# A nanobody against a RelE/ParE family toxin

A tryptophan on a strand, next to a helical face of mixed hydrophobic and charged side chains, is the landmark of this site. The target is a type II toxin-antitoxin system RelE/ParE family toxin from Bacteroidota, possibly a single domain of it, and the binder is a 118-residue nanobody. Every structure and outcome here comes from computation rather than measurement, so real binding may differ.

Target sequence: MALKIEWTANAIEDYKQVVDYLLKEWPLKVAADFVNNLEERVDNLNSFPNIGMASLKDPSIRSIVITKHNKLYYRNSPGKIEILGIFDTRQSPGKNKYD

Starting nanobody: QVQLQESGGGLVQAGGSLRLSCAGSGRTDGINLVAWFRQAPGKEREFVSSITMKYGVAVYRDSVKGRFTIARDNAANAVYLQMNSLKPEDTAVYYCAANSKLLDKSYWGQGTQVTVSS

Structure prediction before any mutation:
Amino acid sequence: MALKIEWTANAIEDYKQVVDYLLKEWPLKVAADFVNNLEERVDNLNSFPNIGMASLKDPSIRSIVITKHNKLYYRNSPGKIEILGIFDTRQSPGKNKYD
Amino acid sequence: QVQLQESGGGLVQAGGSLRLSCAGSGRTDGINLVAWFRQAPGKEREFVSSITMKYGVAVYRDSVKGRFTIARDNAANAVYLQMNSLKPEDTAVYYCAANSKLLDKSYWGQGTQVTVSS
């Protein structure tokens, strides 16, 4: 059975913030490359739901690297993948609520 | 190749509305991000709004949030920017830009003038 990809409101907001930053500060191509990489990595979770690194706090939560500055966090549950957020790895570790 | 054509610009009084269109032709099947930029005389080009083509995620610069709405029409091969409550500060040439992941290149339209009079 195909997995359902669901985006939380928090994850959508994180996505918007990254794209907003990139379009303000960088050429269009840089923002577009981020969009392509993110969407490809998310789509691959249908085939490889356990590819991400499991959280020590909650093993149902996994992360994948999107860029050297961003990780995407998701929950792997029966029948679905829930996208939880995107964290800028240059921020203080205390702001990361998933690690 | 991809060609982009903007339309819908013009002269409008402050508080008025305009709807810009960005029509795409050519190899548009790989377009993953469409954005509107604007440039006022003597200023650098600035980001206005964008939409991702797969998930429809829309982003707006702060000064236009609540006034501008970006939308896609995949059947028409077009993206629209609805501009409400226009201010003189919105006066600029508006450019549509699109990135093709298939062609690994960004494309730009020629621009459409928006002039908001007080």
């Amino acid at each position: 059975m195909a997995l359902k990809i669901e985006w939380t409101a928090n994850a959508i907001e994180d996505y918007k913030q990254v794209v907003d930053y990139l379009l303000k500060e960088w050429p269009l191509k840089v923002a577009a490359d981020f969009v392509n990489n993110l969407e490809e990595r998310v789509d691959n979770l249908n085939s490889f739901p356990n590819i991400g690194m499991a959280s020590l706090k909650d093993p149902s939560i996994r992360s994948i690297v999107i860029t050297k500055h961003n990780k995407l966090y998701y929950r792997n549950s029966p029948g679905k993948i829930e996208i939880l957020g995107i964290f800028d790895t240059r921020q203080s570790p205390g702001k990361n609520k998933y690690d | 190749q991809v060609q982009l054509q903007e339309s819908g610009g013009g002269l409008v009084q402050a508080g008025g509305s305009l709807r810009l269109s960005c029509a795409g032709s050519g190899r548009t099947d790989g377009i993953n991000l469409v954005a509107w930029f604007r440039q006022a005389p003597g200023k650098e080009r600035e980001f206005v709004s964008s939409i991702t083509m797969k998930y429809g995620v829309a982003v707006y610069r702060d000064s236009v949030k609540g006034r501008f709405t970006i939308a896609r029409d995949n059947a028409a091969n077009a993206v629209y920017l609805q501009m409400n409550s226009l201010k003189p500060e919105d006066t600029a040439v508006y450019y549509c830009a699109a990135n093709s992941k298939l062609l690994d290149k960004s494309y730009w339209g020629q621009g459409t003038q928006v002039t908001v009079s007080s």

Residues are numbered sequentially along each chain, not by an antibody scheme. Each mutant is made from the baseline, the best design so far, and compared with it.

## CDR2 and CDR3 along the target's helices

Is V57I predicted to make this binder stickier to the target?

Prediction: No, about equally sticky. The binder's Val57, in CDR2, rests against the target's Tyr15 and Lys16, and isoleucine does the same. Its extra carbon finds no new partner, and the baseline keeps valine.

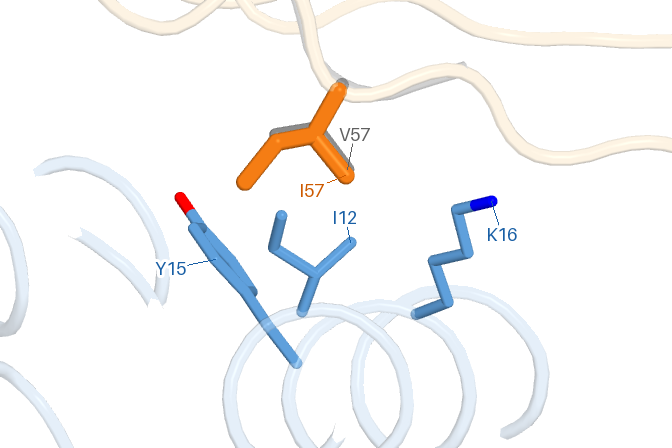
V57I beside the target's Ile12, Tyr15 and Lys16, with the old side chain in gray, the new one in orange and target residues in blue. Dashes in these pictures mark polar contacts in a single prediction; the text follows the consensus of the predictions, so the two can differ.

Is the D104N mutant expected to bind better than the baseline, worse, or the same?

Prediction: About the same. In CDR3, Asp104 forms a salt bridge with the target's Lys29 but also sits near the like-charged Asp33. Asparagine hydrogen-bonds to Lys29 instead. Losing an attraction and a repulsion together may even out, and Asp104 stays.

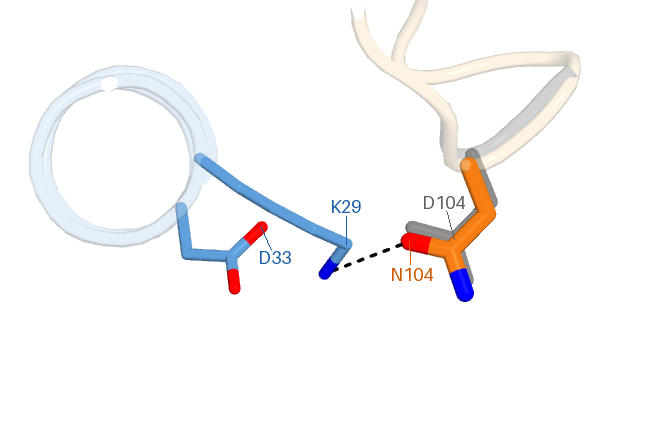
D104N with the target's Lys29 and Asp33.

Is T52S expected to enhance or reduce affinity?

Prediction: Expected to enhance it. Thr52 in CDR2 leans on the target's Val35, while the smaller serine only grazes Val35 and Tyr15. The binder's Leu33 now reaches Val35, so removing threonine's branching methyl may let the neighboring loop settle closer. This mutant becomes the baseline.

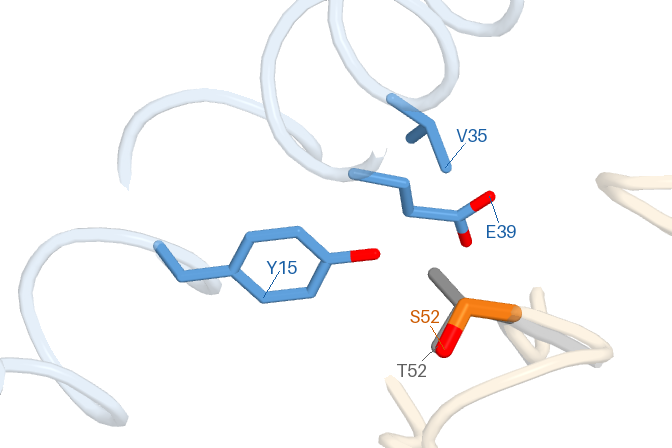
T52S with the target's Tyr15, Val35 and Glu39.

Should V59Y make the binder stickier, according to the prediction?

Prediction: No, far less sticky. The binder's Val59 nestles among the target's Lys16, Val19 and Asp20. With tyrosine, the complex cannot be placed reliably, so there are no new contacts to interpret. The ring may be too large for a spot so close to the helix. Valine stays.

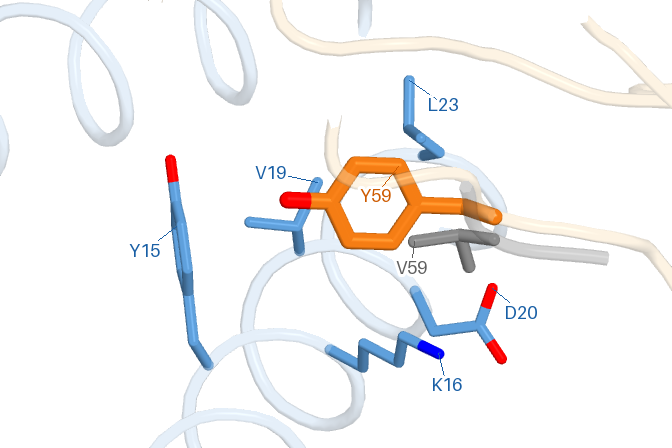
V59Y with the target's Tyr15, Lys16, Val19, Asp20 and Leu23.

With Ser52 in the binder, is predicted binding for D104N better, worse or the same?

Prediction: Again about the same. The salt bridge to the target's Lys29 once more becomes a hydrogen bond, and the like-charge pairing with Asp33 disappears. The charge at this position appears dispensable, but the baseline is unchanged.

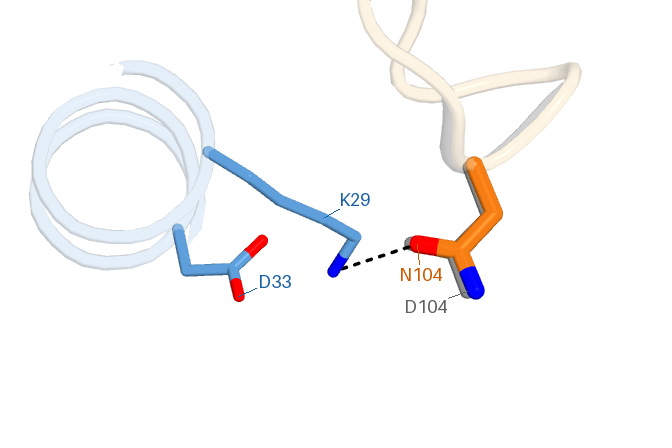
D104N in the Ser52 design, with the target's Lys29 and Asp33.

Is V59Q likely to raise or lower the computed affinity?

Prediction: Expected to lower it. Glutamine keeps valine's contact with the target's Val19 but loses Lys16 and Asp20. In CDR1, the binder's Asn32 shifts from the target's Ala32 to Val35 and Asn36, and Leu33 leaves the target's Leu28. Together with the tyrosine result, this suggests that position 59 suits a compact, nonpolar side chain. Val59 is retained.

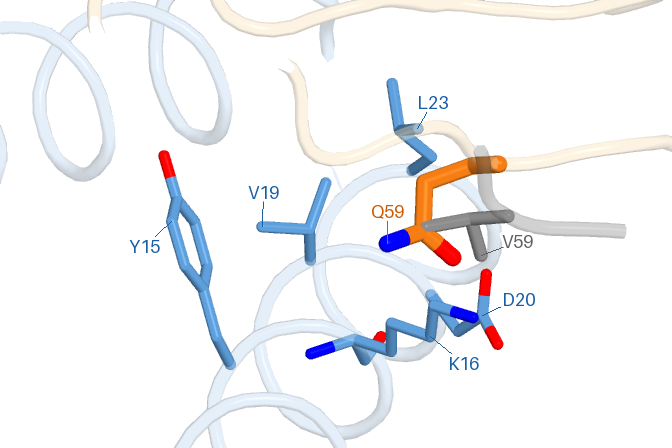
V59Q with the target's Tyr15, Lys16, Val19, Asp20 and Leu23.

## CDR3 beside the target's Asn36 and Leu28

Does K101N give a stickier binder in the prediction?

Prediction: No, about equally sticky. The binder's Lys101 lies against the target's Asn36, and asparagine keeps that contact while adding a hydrogen bond. Polar groups can bond to water as well, which may be why the new bond brings no clear gain. Lys101 stays.

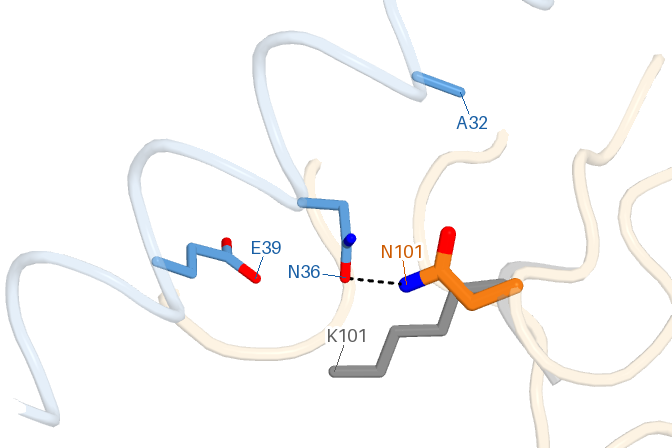
K101N with the target's Ala32, Asn36 and Glu39.

How is A97F expected to bind relative to the baseline: better, worse or the same?

Prediction: Far worse. Ala97, at the base of CDR3, only brushes the target's Leu28. Phenylalanine makes firm contact with it, as does the binder's Phe37, and Asn32 gains a hydrogen bond to the target's Asn36. However, the binder's Leu33 loses Leu28 and Ala31, and Val57 loses Lys16. The ring seems to gain its contact by displacing the wider interface, and the mutation is dropped.

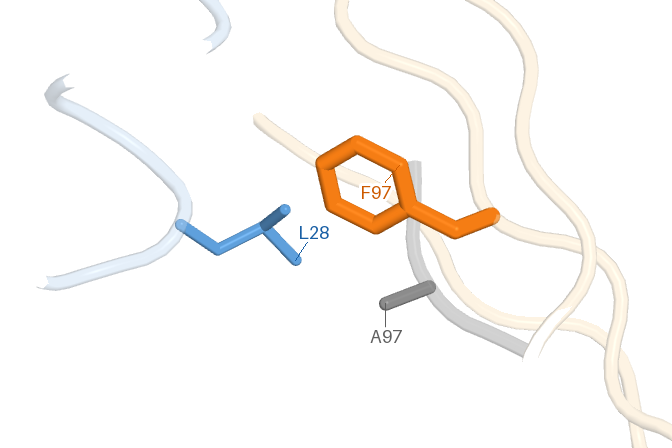
A97F with the target's Leu28.

## CDR2 at the target's Trp7, Glu39 and Asp43

Is K54R expected to be affinity-enhancing or affinity-reducing?

Prediction: Expected to be enhancing. Like lysine, the binder's Arg54 lies along the target's Glu39 and forms a salt bridge with Asp43. The difference is next door, where the binder's Ser52 and Tyr55 gain hydrogen bonds to Glu39. Arginine's broad, flat charged group may hold the loop more favorably against this acidic patch. The mutation joins Ser52 in the baseline.

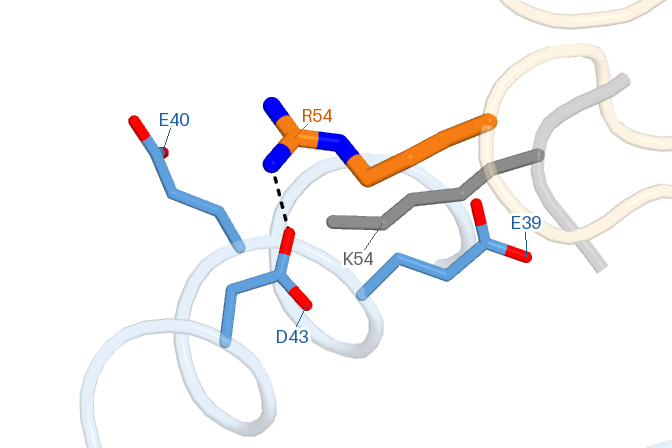
K54R with the target's Glu39, Glu40 and Asp43.

Would Y55L be predicted to stick to the target more tightly?

Prediction: No, about equally tightly. The binder's Tyr55 touches the target's Trp7, Glu39, Val42 and Asp43, with hydrogen bonds to both acidic residues. Leucine keeps only Trp7, while the binder's Val57 picks up the target's Ile12. That so much can go at little cost suggests Trp7 is the partner that matters here. The baseline keeps Tyr55.

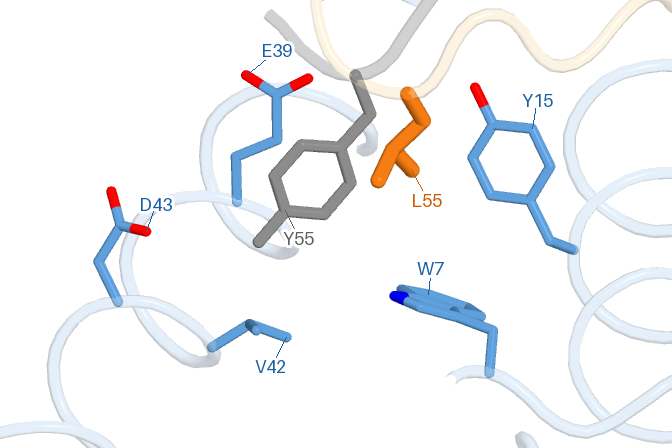
Y55L with the target's Trp7, Tyr15, Glu39, Val42 and Asp43.

Is the S52W mutant computed to bind better, worse or the same?

Prediction: Better. The binder's Ser52 offers a hydrogen bond to the target's Glu39. Tryptophan also makes one, and spreads its rings across Trp7, Tyr15, Val35, Leu38 and Glu39. CDR1 adjusts: the binder's Asn32 trades the backbone of the target's Ala32 for hydrogen bonds to Asn36 and Glu39, and Leu33 releases Leu28 and Ala32.

The likely gain comes from filling a hydrophobic hollow while still satisfying the acid at its edge. Serine's earlier advantage over threonine therefore seems to reflect shape rather than a need to be small. Trp52 enters the baseline alongside Arg54.

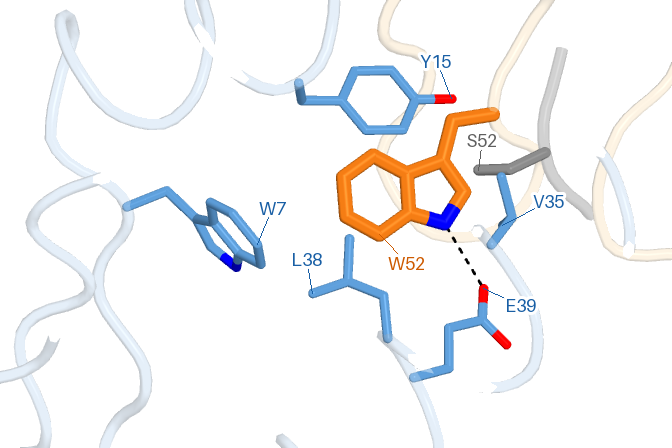
S52W with the target's Trp7, Tyr15, Val35, Leu38 and Glu39.

Should Y55D be expected to enhance affinity or reduce it?

Prediction: Expected to reduce it. In this baseline, the binder's Tyr55 rests only against the target's Trp7, which aspartate hardly reaches. Arg54 loses a salt bridge to the target's Glu39, and Leu33 and Ala35 lose the target's Ala31 and Leu23. New bonds from the binder's Asn99 to Asn36 and Lys101 to Glu39 do not compensate. A short, negative side chain probably suits neither the aromatic ring nor the nearby acidic patch. Tyrosine stays.

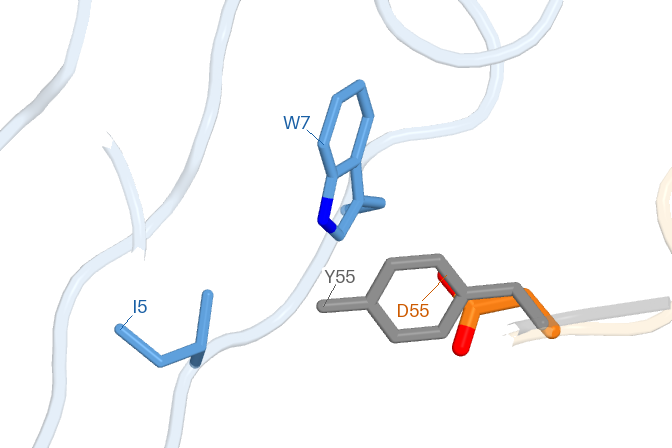
Y55D with the target's Ile5 and Trp7.

Is the binder modelled as stickier with W52F?

Prediction: No, far less sticky. Phenylalanine keeps the target's Tyr15 and Val35 and adds Val19, but gives up Trp7, Leu38 and Glu39, including the hydrogen bond. The binder's Asn32 and Leu33 slip back toward their earlier partners, losing Glu39 and Val35 respectively. An aromatic ring alone appears insufficient without tryptophan's reach and its ring NH. Trp52 is kept.

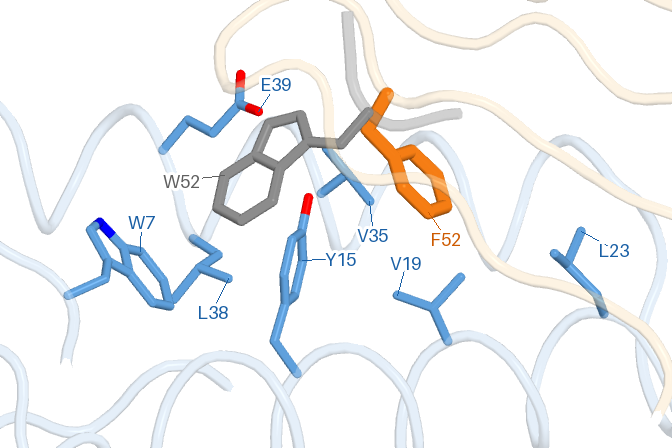
W52F with the target's Trp7, Tyr15, Val19, Leu23, Val35, Leu38 and Glu39.

Is Y55R expected to leave binding better, worse or the same?

Prediction: About the same. Arginine lies against the target's Trp7 just as tyrosine does, and no other contacts change. Tyrosine, leucine and arginine all offer enough surface to cover Trp7, which may be what separates them from aspartate. The baseline still carries Tyr55.

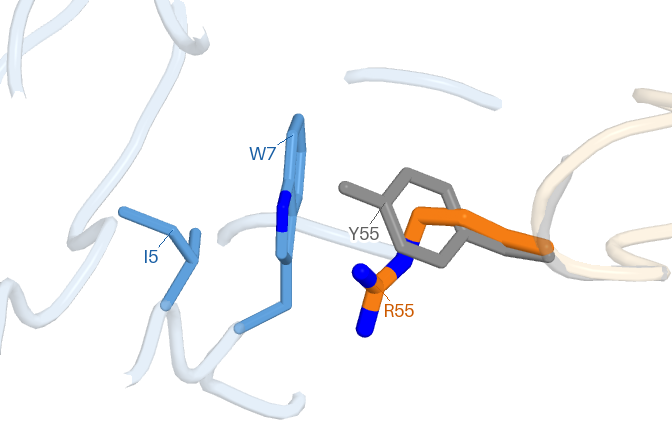
Y55R with the target's Ile5 and Trp7.

## CDR3 near the target's Leu28, and CDR2 near its Val35

Is S106T predicted to strengthen or weaken affinity?

Prediction: Expected to do neither. Serine and threonine at this CDR3 position both just skim the target's Leu28 and Lys29, so the added methyl has little to engage. The binder's Ala35 loses touch with the target's Leu23 at no evident cost. Ser106 stays.

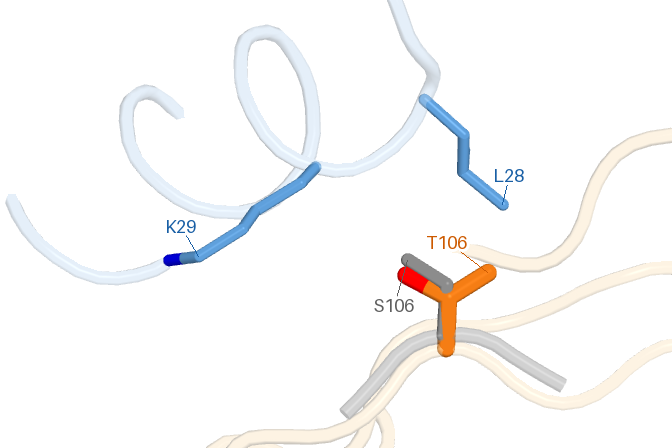
S106T with the target's Leu28 and Lys29.

Does the prediction make A98G any stickier?

Prediction: No, about equally sticky. The binder's Ala98 has only a glancing contact with the target's Leu28, as does glycine, and neighboring Asn99 loses its contact with the target's Lys29. The methyl group seems to contribute little, and the baseline keeps alanine.

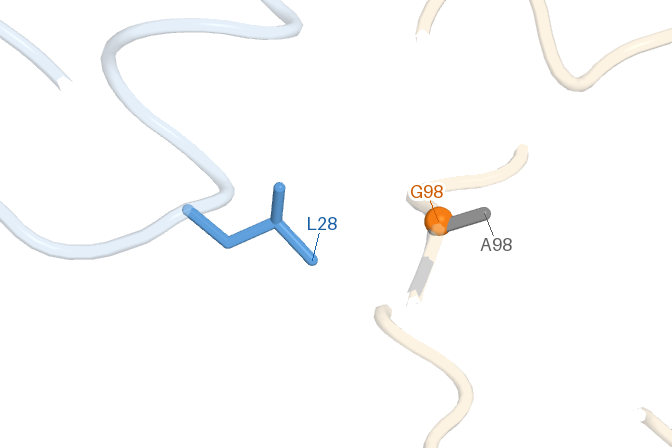
A98G with the target's Leu28.

Is W52T, which restores the starting residue, expected to bind better, worse or the same?

Prediction: Far worse. Threonine reaches only the target's Val35, leaving Trp7, Tyr15, Leu38 and Glu39 without tryptophan's cover. The binder's Arg54 loses its salt bridge to Glu39, and Asn32 no longer rests against that residue. Tyr55 regains contact with Glu39 and a hydrogen bond to Asp43, but these apparently cannot make up for the emptied hollow. Trp52 stays.

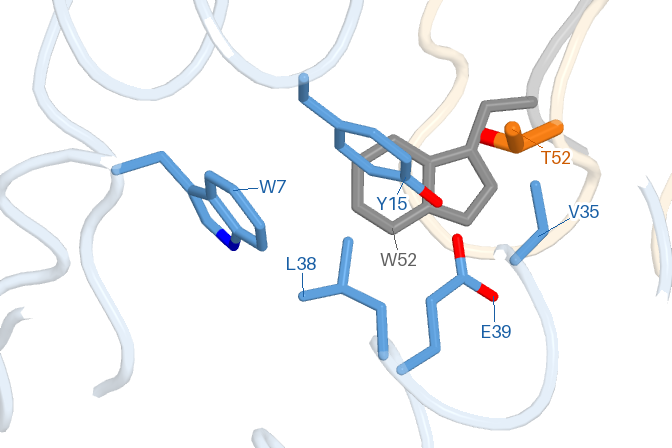
W52T with the target's Trp7, Tyr15, Val35, Leu38 and Glu39.

## The resulting complex

The best design overall differs from the start by T52W, reached by way of serine, and K54R. It is predicted to bind far better than the starting nanobody, and its interface is modelled with confidence.

Final nanobody: QVQLQESGGGLVQAGGSLRLSCAGSGRTDGINLVAWFRQAPGKEREFVSSIWMRYGVAVYRDSVKGRFTIARDNAANAVYLQMNSLKPEDTAVYYCAANSKLLDKSYWGQGTQVTVSS

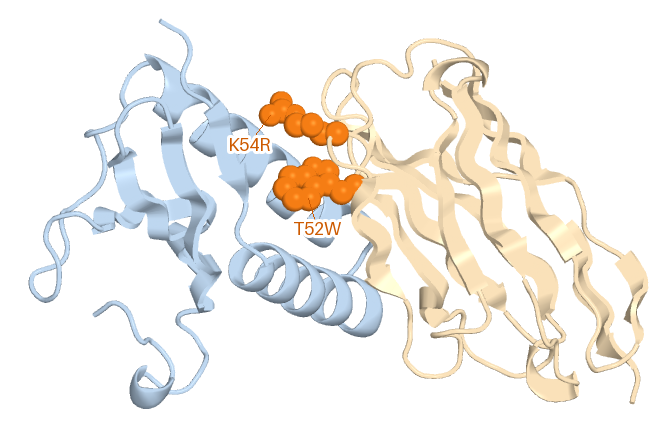
The whole final complex, with the target in pale blue, the binder in pale orange and the side chains that differ from the start as orange spheres.

## What this target wants from a binder

The predictions favor a CDR2 built around tryptophan at position 52, which covers the hollow formed by the target's Trp7, Tyr15, Val35 and Leu38 and hydrogen-bonds to Glu39. At binder position 54 they prefer arginine to lysine, facing the target's Glu39 and Asp43. Position 55 accepts tyrosine, leucine or arginine against Trp7. Along the target's helix from Ile12 to Asp20, valine or isoleucine serves at binder position 57, and valine does best of those tried at 59.

Around this core, the binder's Asn32 hydrogen-bonds to the target's Asn36 and Glu39, Leu33 meets Ala31 and Val35, Ala35 and Phe47 meet Leu23, and Trp108 meets Leu28, though none of these binder positions is mutated here. In CDR3, modest changes at 98, 101, 104 and 106 make little predicted difference.

The predictions argue against phenylalanine or threonine in place of Trp52, aspartate at 55, tyrosine or glutamine at 59, and a bulky ring at 97.